# Fitting a nanobody to the bacterial kinase Pkn1

This site on the serine/threonine-protein kinase Pkn1 poses a mixed chemical problem. Its helices display aromatic and aliphatic side chains, while the adjoining loops expose backbone groups. A binder has to cover the greasy surface without burying polar atoms that have no partner.

Target sequence, possibly a single domain: MNSITRSLRIALALASAVAGRCEAVDASVGMQSIPTGAYVPVQRSTQDPESVPVAAFRLDERPVTNADFLAFVTAVPKWRRSAVSPLFADASYLGHWAGDLEPGARAPADAPVVRVSWFAARAYARWAGKRLPTTAEWELAAAAGYTTPAGKNEPAFNRDLYAWLARPVPDILPSVATARATLHGVRGLHGLVWEWVDDFNTAMVTGESRADTGLERDLFCGAGAAGAKDTSDYAAFMRSALRSSLQANNTTTSLGFRCASSLP

Starting nanobody: EVQLVESGGGLVQPGGSLRLSCTASGMTFFLINMGWYRQAPGNQRELAATIIIPDTPEYADSVKGRFTISRDKNTVYLQMNSLKPEDTAVYYCHLKYYDLSIELNEYWGQGTQVTVSS

The two are predicted to dock like this:
Amino acid sequence: MNSITRSLRIALALASAVAGRCEAVDASVGMQSIPTGAYVPVQRSTQDPESVPVAAFRLDERPVTNADFLAFVTAVPKWRRSAVSPLFADASYLGHWAGDLEPGARAPADAPVVRVSWFAARAYARWAGKRLPTTAEWELAAAAGYTTPAGKNEPAFNRDLYAWLARPVPDILPSVATARATLHGVRGLHGLVWEWVDDFNTAMVTGESRADTGLERDLFCGAGAAGAKDTSDYAAFMRSALRSSLQANNTTTSLGFRCASSLP
Amino acid sequence: EVQLVESGGGLVQPGGSLRLSCTASGMTFFLINMGWYRQAPGNQRELAATIIIPDTPEYADSVKGRFTISRDKNTVYLQMNSLKPEDTAVYYCHLKYYDLSIELNEYWGQGTQVTVSS
């Protein structure tokens, strides 16, 4: 089977999804159910509640891949690298792709798509009949370990998280299939790429951000500003702070996304 | 840009003790680990001790029970007890961190000589 035949089959399947809801049934097979739970925010001090309730929802089993994103930019020309407005994606948008419709060798078909903005990720999600997860949804899902709801209590989970955090981003990202599944069957929330959430710009240290000089010192030192006891708690603090540092049009070599949907 | 200030070291008799310190300063970043590697003449650089942030120490087998690493904010200390001649090396402060561009970086100090001899 040659690349032209494969490309046409992918395009036809996605065109069907764009044209109707037939692909929505198939797309739901690639999502996992996350049961009702609670998100415990990373808190330094505040009147914020101890936990945020999270209704059950669906989350993509794995990050959106280059093949998935290729189908999107094929169907929606304004999101092609050469066509995107700088208001919606900075100059490095899909910069590792070989061309507008050619991810190329540096962007394998089954690897996570990166160098995408929040705007592009949201547009993809809407095009796919989905949405971006909220911070609370993402963090609830990411709290699950391999065998229990609390991955932070699993030594293997913490070890794998540290190993990923301490490893340089590879020039060519691995297949999404290499990521181990959590209890809920979700892969690569940790260990592949950093991921956009819908409300990234509102999740930061809110109650005491009137003067963020202390936050800058804590970020500098990696100190126990969040009272972190282990790598999992510290990683959550890092995600909160990094989210607050992003602009919606930013693109980075290690920032991708996955989609969520609400239950009917 | 990260700046490292290393101190401690020197000459000590076998069985003696030394304390190294390393302070990181500079731009805003998230430490992943911080600690010490050592290199004896003619040998490859090897891990001695590191702290995985927030406070999980890891040690090379050759120093377990004798060395203790600790952290106070952006400063790490290596307490070296029961020193042996084979501990003689240049000790390099080393850290890995993420900057706000979500890029993993690592940085090496200039090194501190530790000599254990009678």

The structures are computed, and so is every verdict on whether a swap helps, hurts or changes nothing; none of it is measured. Numbering is sequential along each chain, with no antibody scheme. Residues numbered up to 118 here are the binder's, and higher numbers are the target's. Each design builds on the current lead, initially the starting nanobody.

## P54E

P54 in CDR2 rests against target A228 and D230. The complex bearing P54E is likely looser than the starting one.

The glutamate only grazes target G224, A225 and A228. Binder I53 gains target Y162, but F30 loses L242. Giving up proline's rigidity and placing an acid near D230 could both contribute. Proline stays.

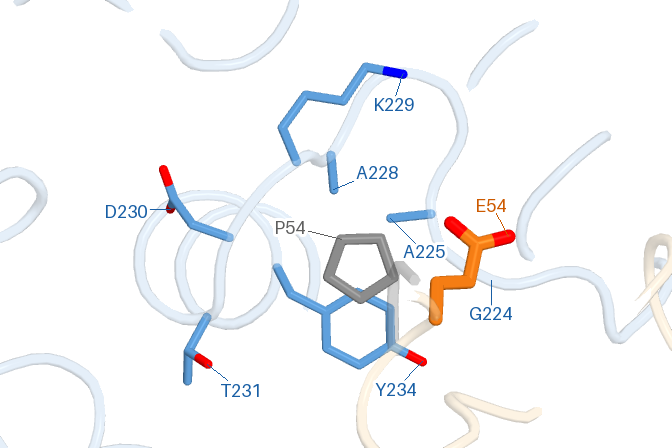
P54E near target A228 and D230, with the old side chain gray, the new one orange and target residues blue. These views use one predicted model apiece and draw its polar contacts as dashes; the text follows the consensus of the predictions, so the two can differ.

## L104F + N105H

In CDR3, L104 lies across target A166, R167 and P168, while N105 has no lasting contact. The predicted effect of this pair is to strengthen binding.

F104 covers the same stretch, and H105 stays off the target. An aromatic face plausibly suits the proline ring and neighboring backbone, although the histidine could contribute indirectly. Both swaps enter the current lead.

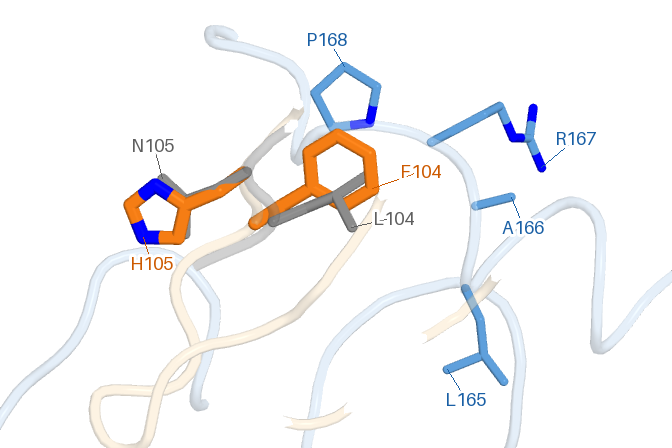
L104F + N105H beside target A166, R167 and P168.

## Y98R + L100R

CDR3's Y98 hydrogen-bonds to the backbone of target L165 and contacts L165, W194 and M238. L100 makes a backbone hydrogen bond to target S245. With both swapped, the binder is expected to grip more tightly than the current lead.

R98 hydrogen-bonds to the backbone of target W164, L165 and R167 while still touching L165 and W194. R100 leans on target F220. Carbonyls exposed at a helix end are natural partners for arginine, which may explain the gain, but neither swap is tested alone. Both carry forward.

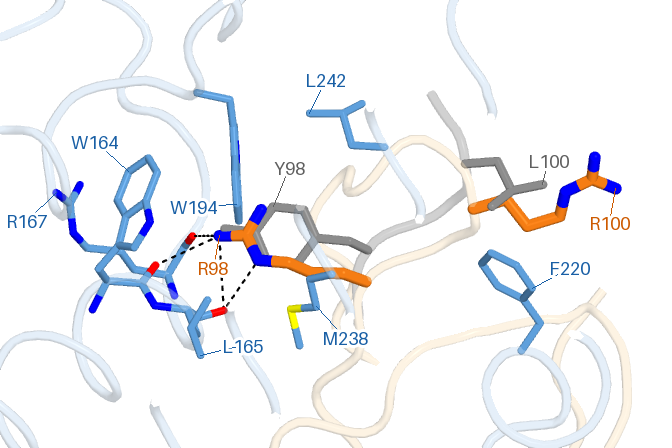
Y98R + L100R with target W164, L165, R167, W194 and F220.

## F30A + L31A

F30 in CDR1 nestles among target L219, F220, Y234, M238 and A241, and L31 makes a backbone hydrogen bond to Y234. Put simply, the alanines are predicted to make this binder stick less tightly.

A30 makes a backbone hydrogen bond to target Y234, which A31 only brushes. Binder I32 trades M238 for Y234. Emptying the hydrophobic space around the phenyl ring is the likely cost, though both swaps may matter. The current lead stands.

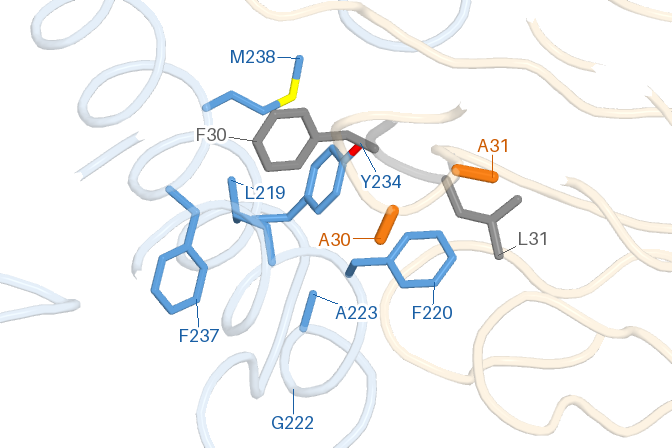
F30A + L31A near target L219, F220, Y234 and M238.

## F104G

F104 covers target A166, R167 and P168. The complex with F104G is likely far looser than with the current lead.

No reliable binding arrangement emerges, so there are no new contacts to read. Glycine removes the side chain and frees the backbone, either of which could unsettle CDR3. Phenylalanine stays.

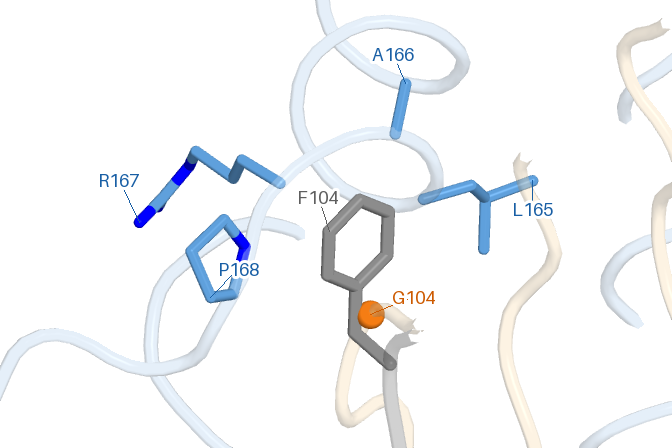
F104G laid onto the earlier design's pose, beside target A166, R167 and P168.

## T28L + F29H

In CDR1, T28 skims target F220, and F29 skims L219, F220 and G222. These swaps are computed to leave binding about as it is.

L28 finds no consistent partner, H29 lightly touches target L219, F220 and C221, and binder P54 loses D230. Presumably, exchanging marginal contacts changes little in this pose. Neither swap is kept.

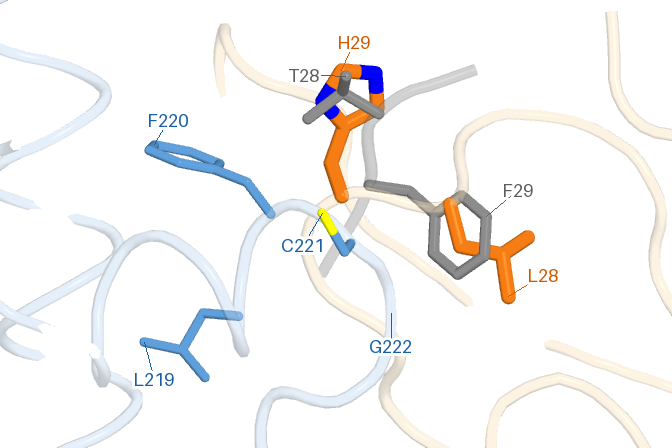
T28L + F29H alongside target L219, F220, C221 and G222.

## D55V + R100N

D55 in CDR2 has no regular target partner, while R100 lies against target F220. Once both swaps are made, the predicted grip is far looser than the current lead's.

The model cannot place this binder with confidence. Asparagine may be too short to reach F220, or the aspartate may support CDR2's shape; the pair cannot be disentangled. Both are dropped.

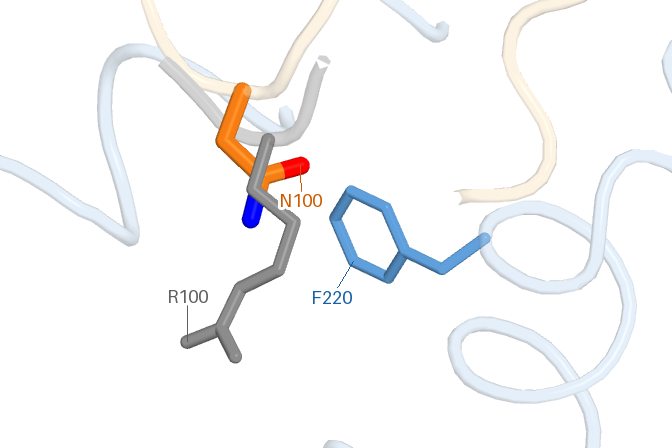
R100N laid onto the earlier design's pose, near target F220.

## T28P + F104L

T28 is in glancing contact with target F220, and F104 spans A166, R167 and P168. In the prediction, this pair makes the binder stick much less tightly.

P28 settles against target F220, while L104 keeps R167 and P168 but loses A166. Reduced coverage may hurt, and proline may constrain CDR1 awkwardly. The starting design also has leucine at 104, so I would not blame it alone. The current lead is unchanged.

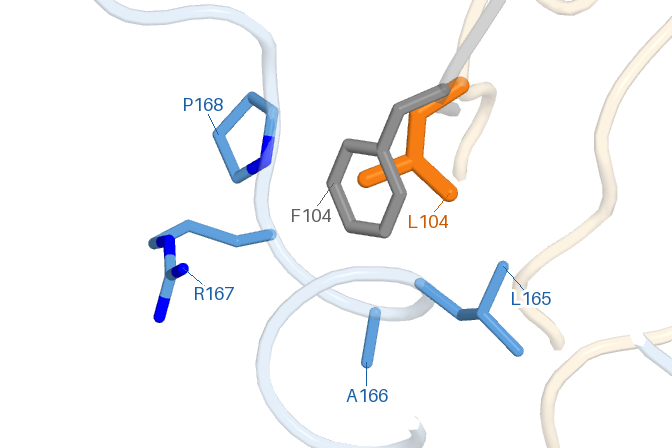
F104L beside target A166, R167 and P168.

## F104W

This swap enlarges the ring lying over target A166, R167 and P168. The resulting complex is likely much looser than the current lead's.

The prediction yields no trustworthy pose. Aromatic character alone seems insufficient, and the indole may be too bulky or differently shaped for this spot. F104 remains.

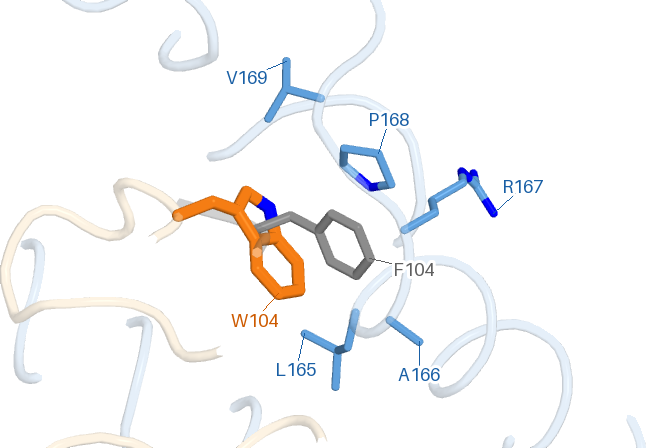
F104W with target L165 through V169.

## L31I

L31 meets target Y234 through a backbone hydrogen bond. What L31I does to predicted binding is strengthen it.

I31 keeps that bond. Binder I53 gains target Y162, while R98 loses its bond to W164. These contacts do not clearly explain the gain; branching next to the backbone may steady CDR1. L31I joins the current lead.

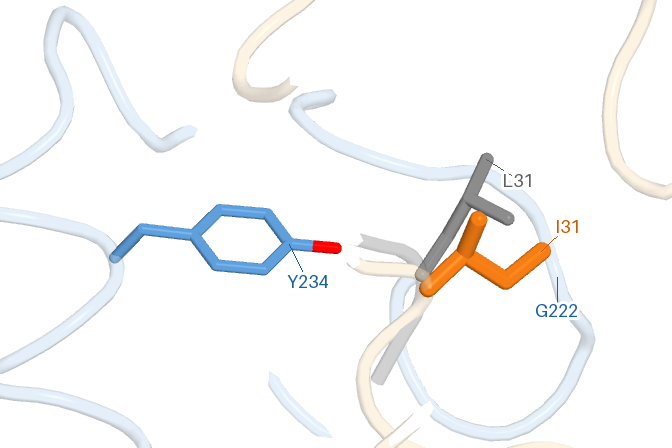
L31I near target G222 and Y234.

## F29L + I53L

F29 now contacts target F220, and CDR2's I53 sits against Y162, T231 and Y234. With these leucines, the binder is expected to hold on more loosely than the current lead.

L29 touches target L219 instead, and L53 keeps both tyrosines but loses T231. Hydrophobicity is preserved, so shape is the likelier issue, at either position. Neither swap is retained.

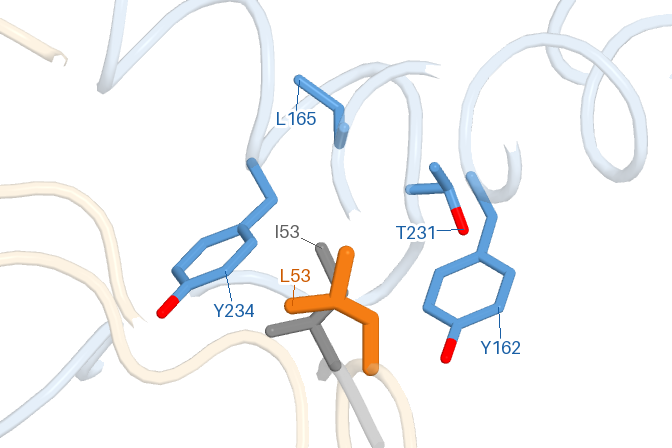
I53L among target Y162, L165, T231 and Y234.

## F30L + I53M

F30 is surrounded by target L219, F220, Y234, F237, M238 and A241, while I53 touches Y162, T231 and Y234. Put simply, the modelled binder sticks far less tightly with these swaps.

L30 keeps target L219, M238 and A241 but loses its aromatic neighbors, and M53 keeps only Y234. Poorer filling of both hydrophobic patches probably accounts for the drop, in unknown shares. The current lead stands.

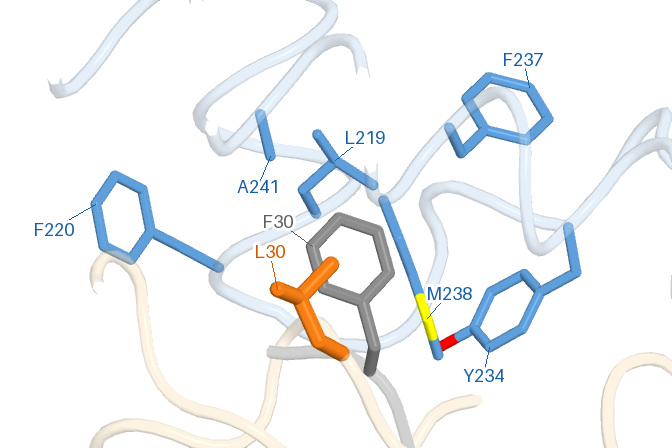
F30L among target L219, F220, Y234, F237, M238 and A241.

## T28V

T28 sits at the fringe of target F220, C221 and G222. The complex bearing T28V is likely tighter than with the current lead.

V28 makes backbone-to-backbone hydrogen bonds with target L219 and G222. Binder M27 gains L219 and F29 gains L215 and L219, although F30 loses F220. Valine keeps threonine's branched shape without the hydroxyl, which may let CDR1 lie closer against this greasy segment. The swap carries forward.

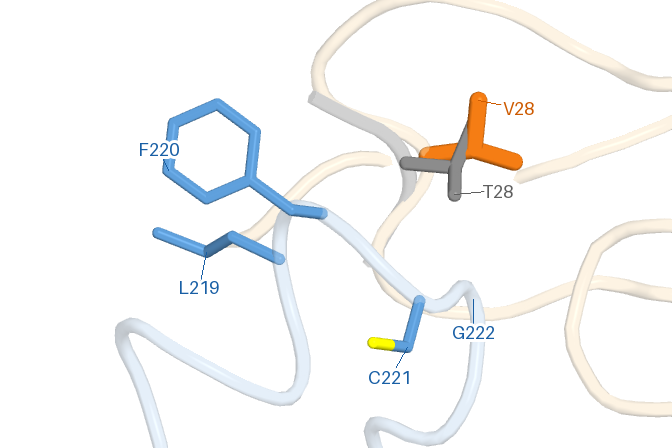
T28V alongside target L219, F220, C221 and G222.

## I53L + I102L

I53 contacts target Y162, T231 and Y234, and CDR3's I102 contacts W194, M238 and L242. The computed effect of moving both side-chain branch points is weaker binding.

Each leucine keeps those partners, and L53 adds target L165. Among other gains, binder R100 forms a salt bridge with target E216. However, M27 loses L219, and F29 loses L215 and its backbone bond to G224. The disturbance of CDR1 may outweigh the additions. Both isoleucines stay.

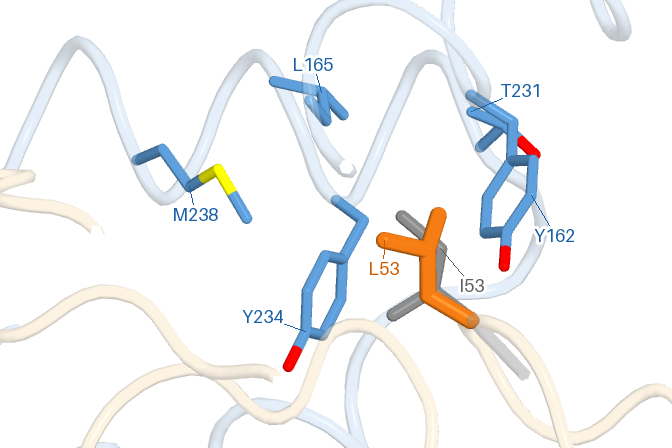
I53L with target Y162, L165, T231, Y234 and M238.

## F29I + I102F

F29 now lies against target L215, D218, L219 and G224, with a backbone-to-backbone bond to G224. I102 touches target W194, M238 and L242. After these swaps, the binder is predicted to grip far more loosely than the current lead.

F102 keeps the same neighbors, but I29 only grazes target L219, F220 and G222. Binder M27 loses L219, V28 loses its G222 bond and F30 loses G224, despite some gains at V28 and R98. CDR1 appears to slip, though crowding at 102 could also contribute. The pair is dropped.

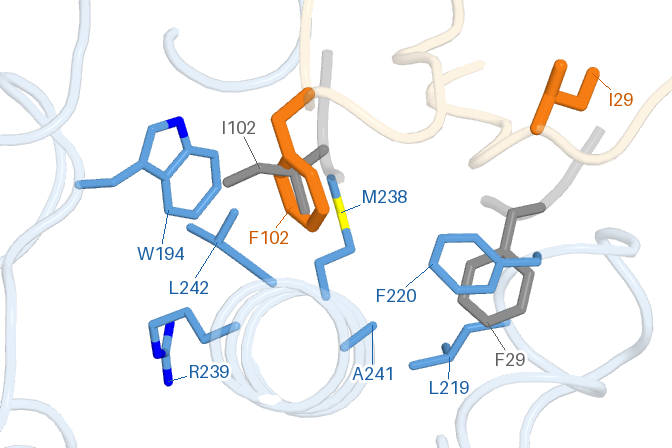
F29I + I102F near target W194, L219, F220, M238 and L242.

## F104S

Here serine replaces the ring covering target A166, R167 and P168. This is predicted to make the binder stick much less tightly.

No dependable pose results. Together with glycine and tryptophan, this suggests that the position needs a nonpolar side chain within a limited size range. F104 is kept.

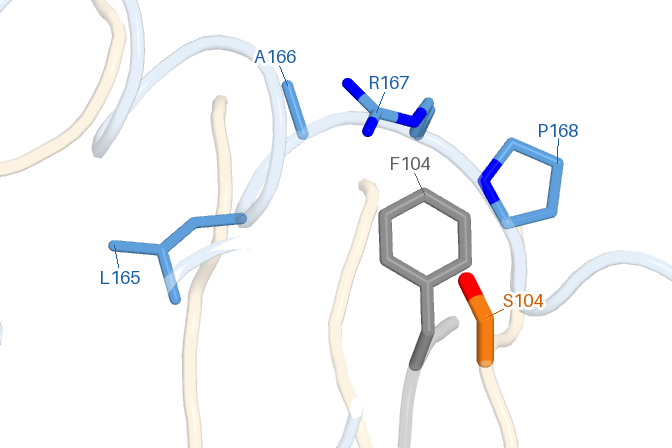
F104S beside target A166, R167 and P168.

## I32F + N33L

In CDR1, I32 fits against target Y162, L165, A166 and M238, and N33 hydrogen-bonds to Y162. The complex with both swaps is likely far looser than with the current lead.

F32 loses target Y162, and L33, whose side chain cannot hydrogen-bond, has no stable contact. Binder M27, V28 and F29 also lose contacts. Extra bulk and the missing polar partner may together displace the loop. Neither swap is kept.

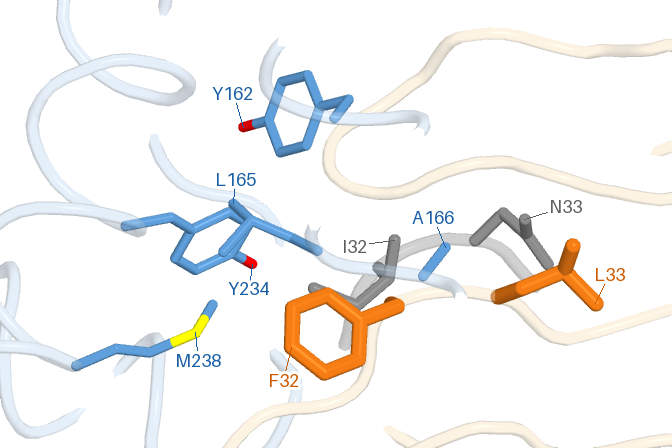
I32F + N33L with target Y162, L165, A166 and M238.

## What this target wants

The best design carries T28V + L31I + Y98R + L100R + L104F + N105H. Its modelled interface is confident, and its predicted binding is far better than the starting nanobody's.

Final sequence: EVQLVESGGGLVQPGGSLRLSCTASGMVFFIINMGWYRQAPGNQRELAATIIIPDTPEYADSVKGRFTISRDKNTVYLQMNSLKPEDTAVYYCHLKYRDRSIEFHEYWGQGTQVTVSS

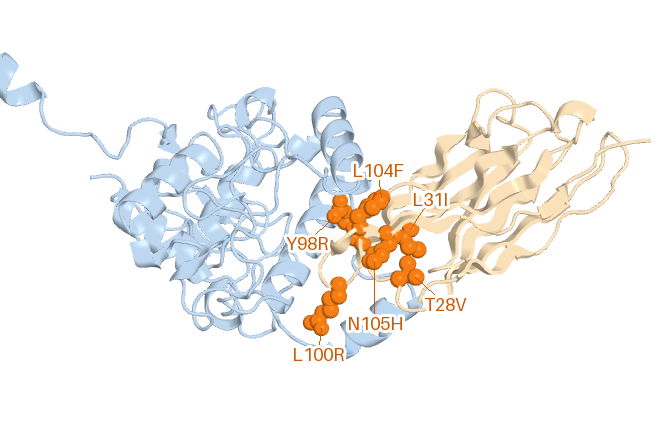
The final complex, with the target pale blue, the binder pale orange and side chains that differ from the start as orange spheres.

The predictions favor a close-fitting, hydrophobic CDR1. Valine at 28 and isoleucine at 31 each help as single swaps, and both make backbone hydrogen bonds to the target. F29 covers target L215 and L219, F30 sits among Y234, F237, M238 and A241, and I32 and N33 meet Y162. In CDR2, the models prefer I53 against target Y162 and Y234, and P54 beside D230. Framework K73 and N74 also touch target C221, but are untested.

In CDR3, the predictions favor R98 for the exposed backbone of target L165 and R167, I102 against W194, M238 and L242, and above all F104 across A166, R167 and P168. R100 and H105 arrive in paired swaps and have no steady contact in the final model, so their own value is uncertain.

The models argue against glutamate at 54 and glycine, serine or tryptophan at 104. Less directly, since the evidence comes from pairs, they discourage shrinking F30, replacing N33 with a nonpolar residue, or treating leucine and isoleucine as interchangeable.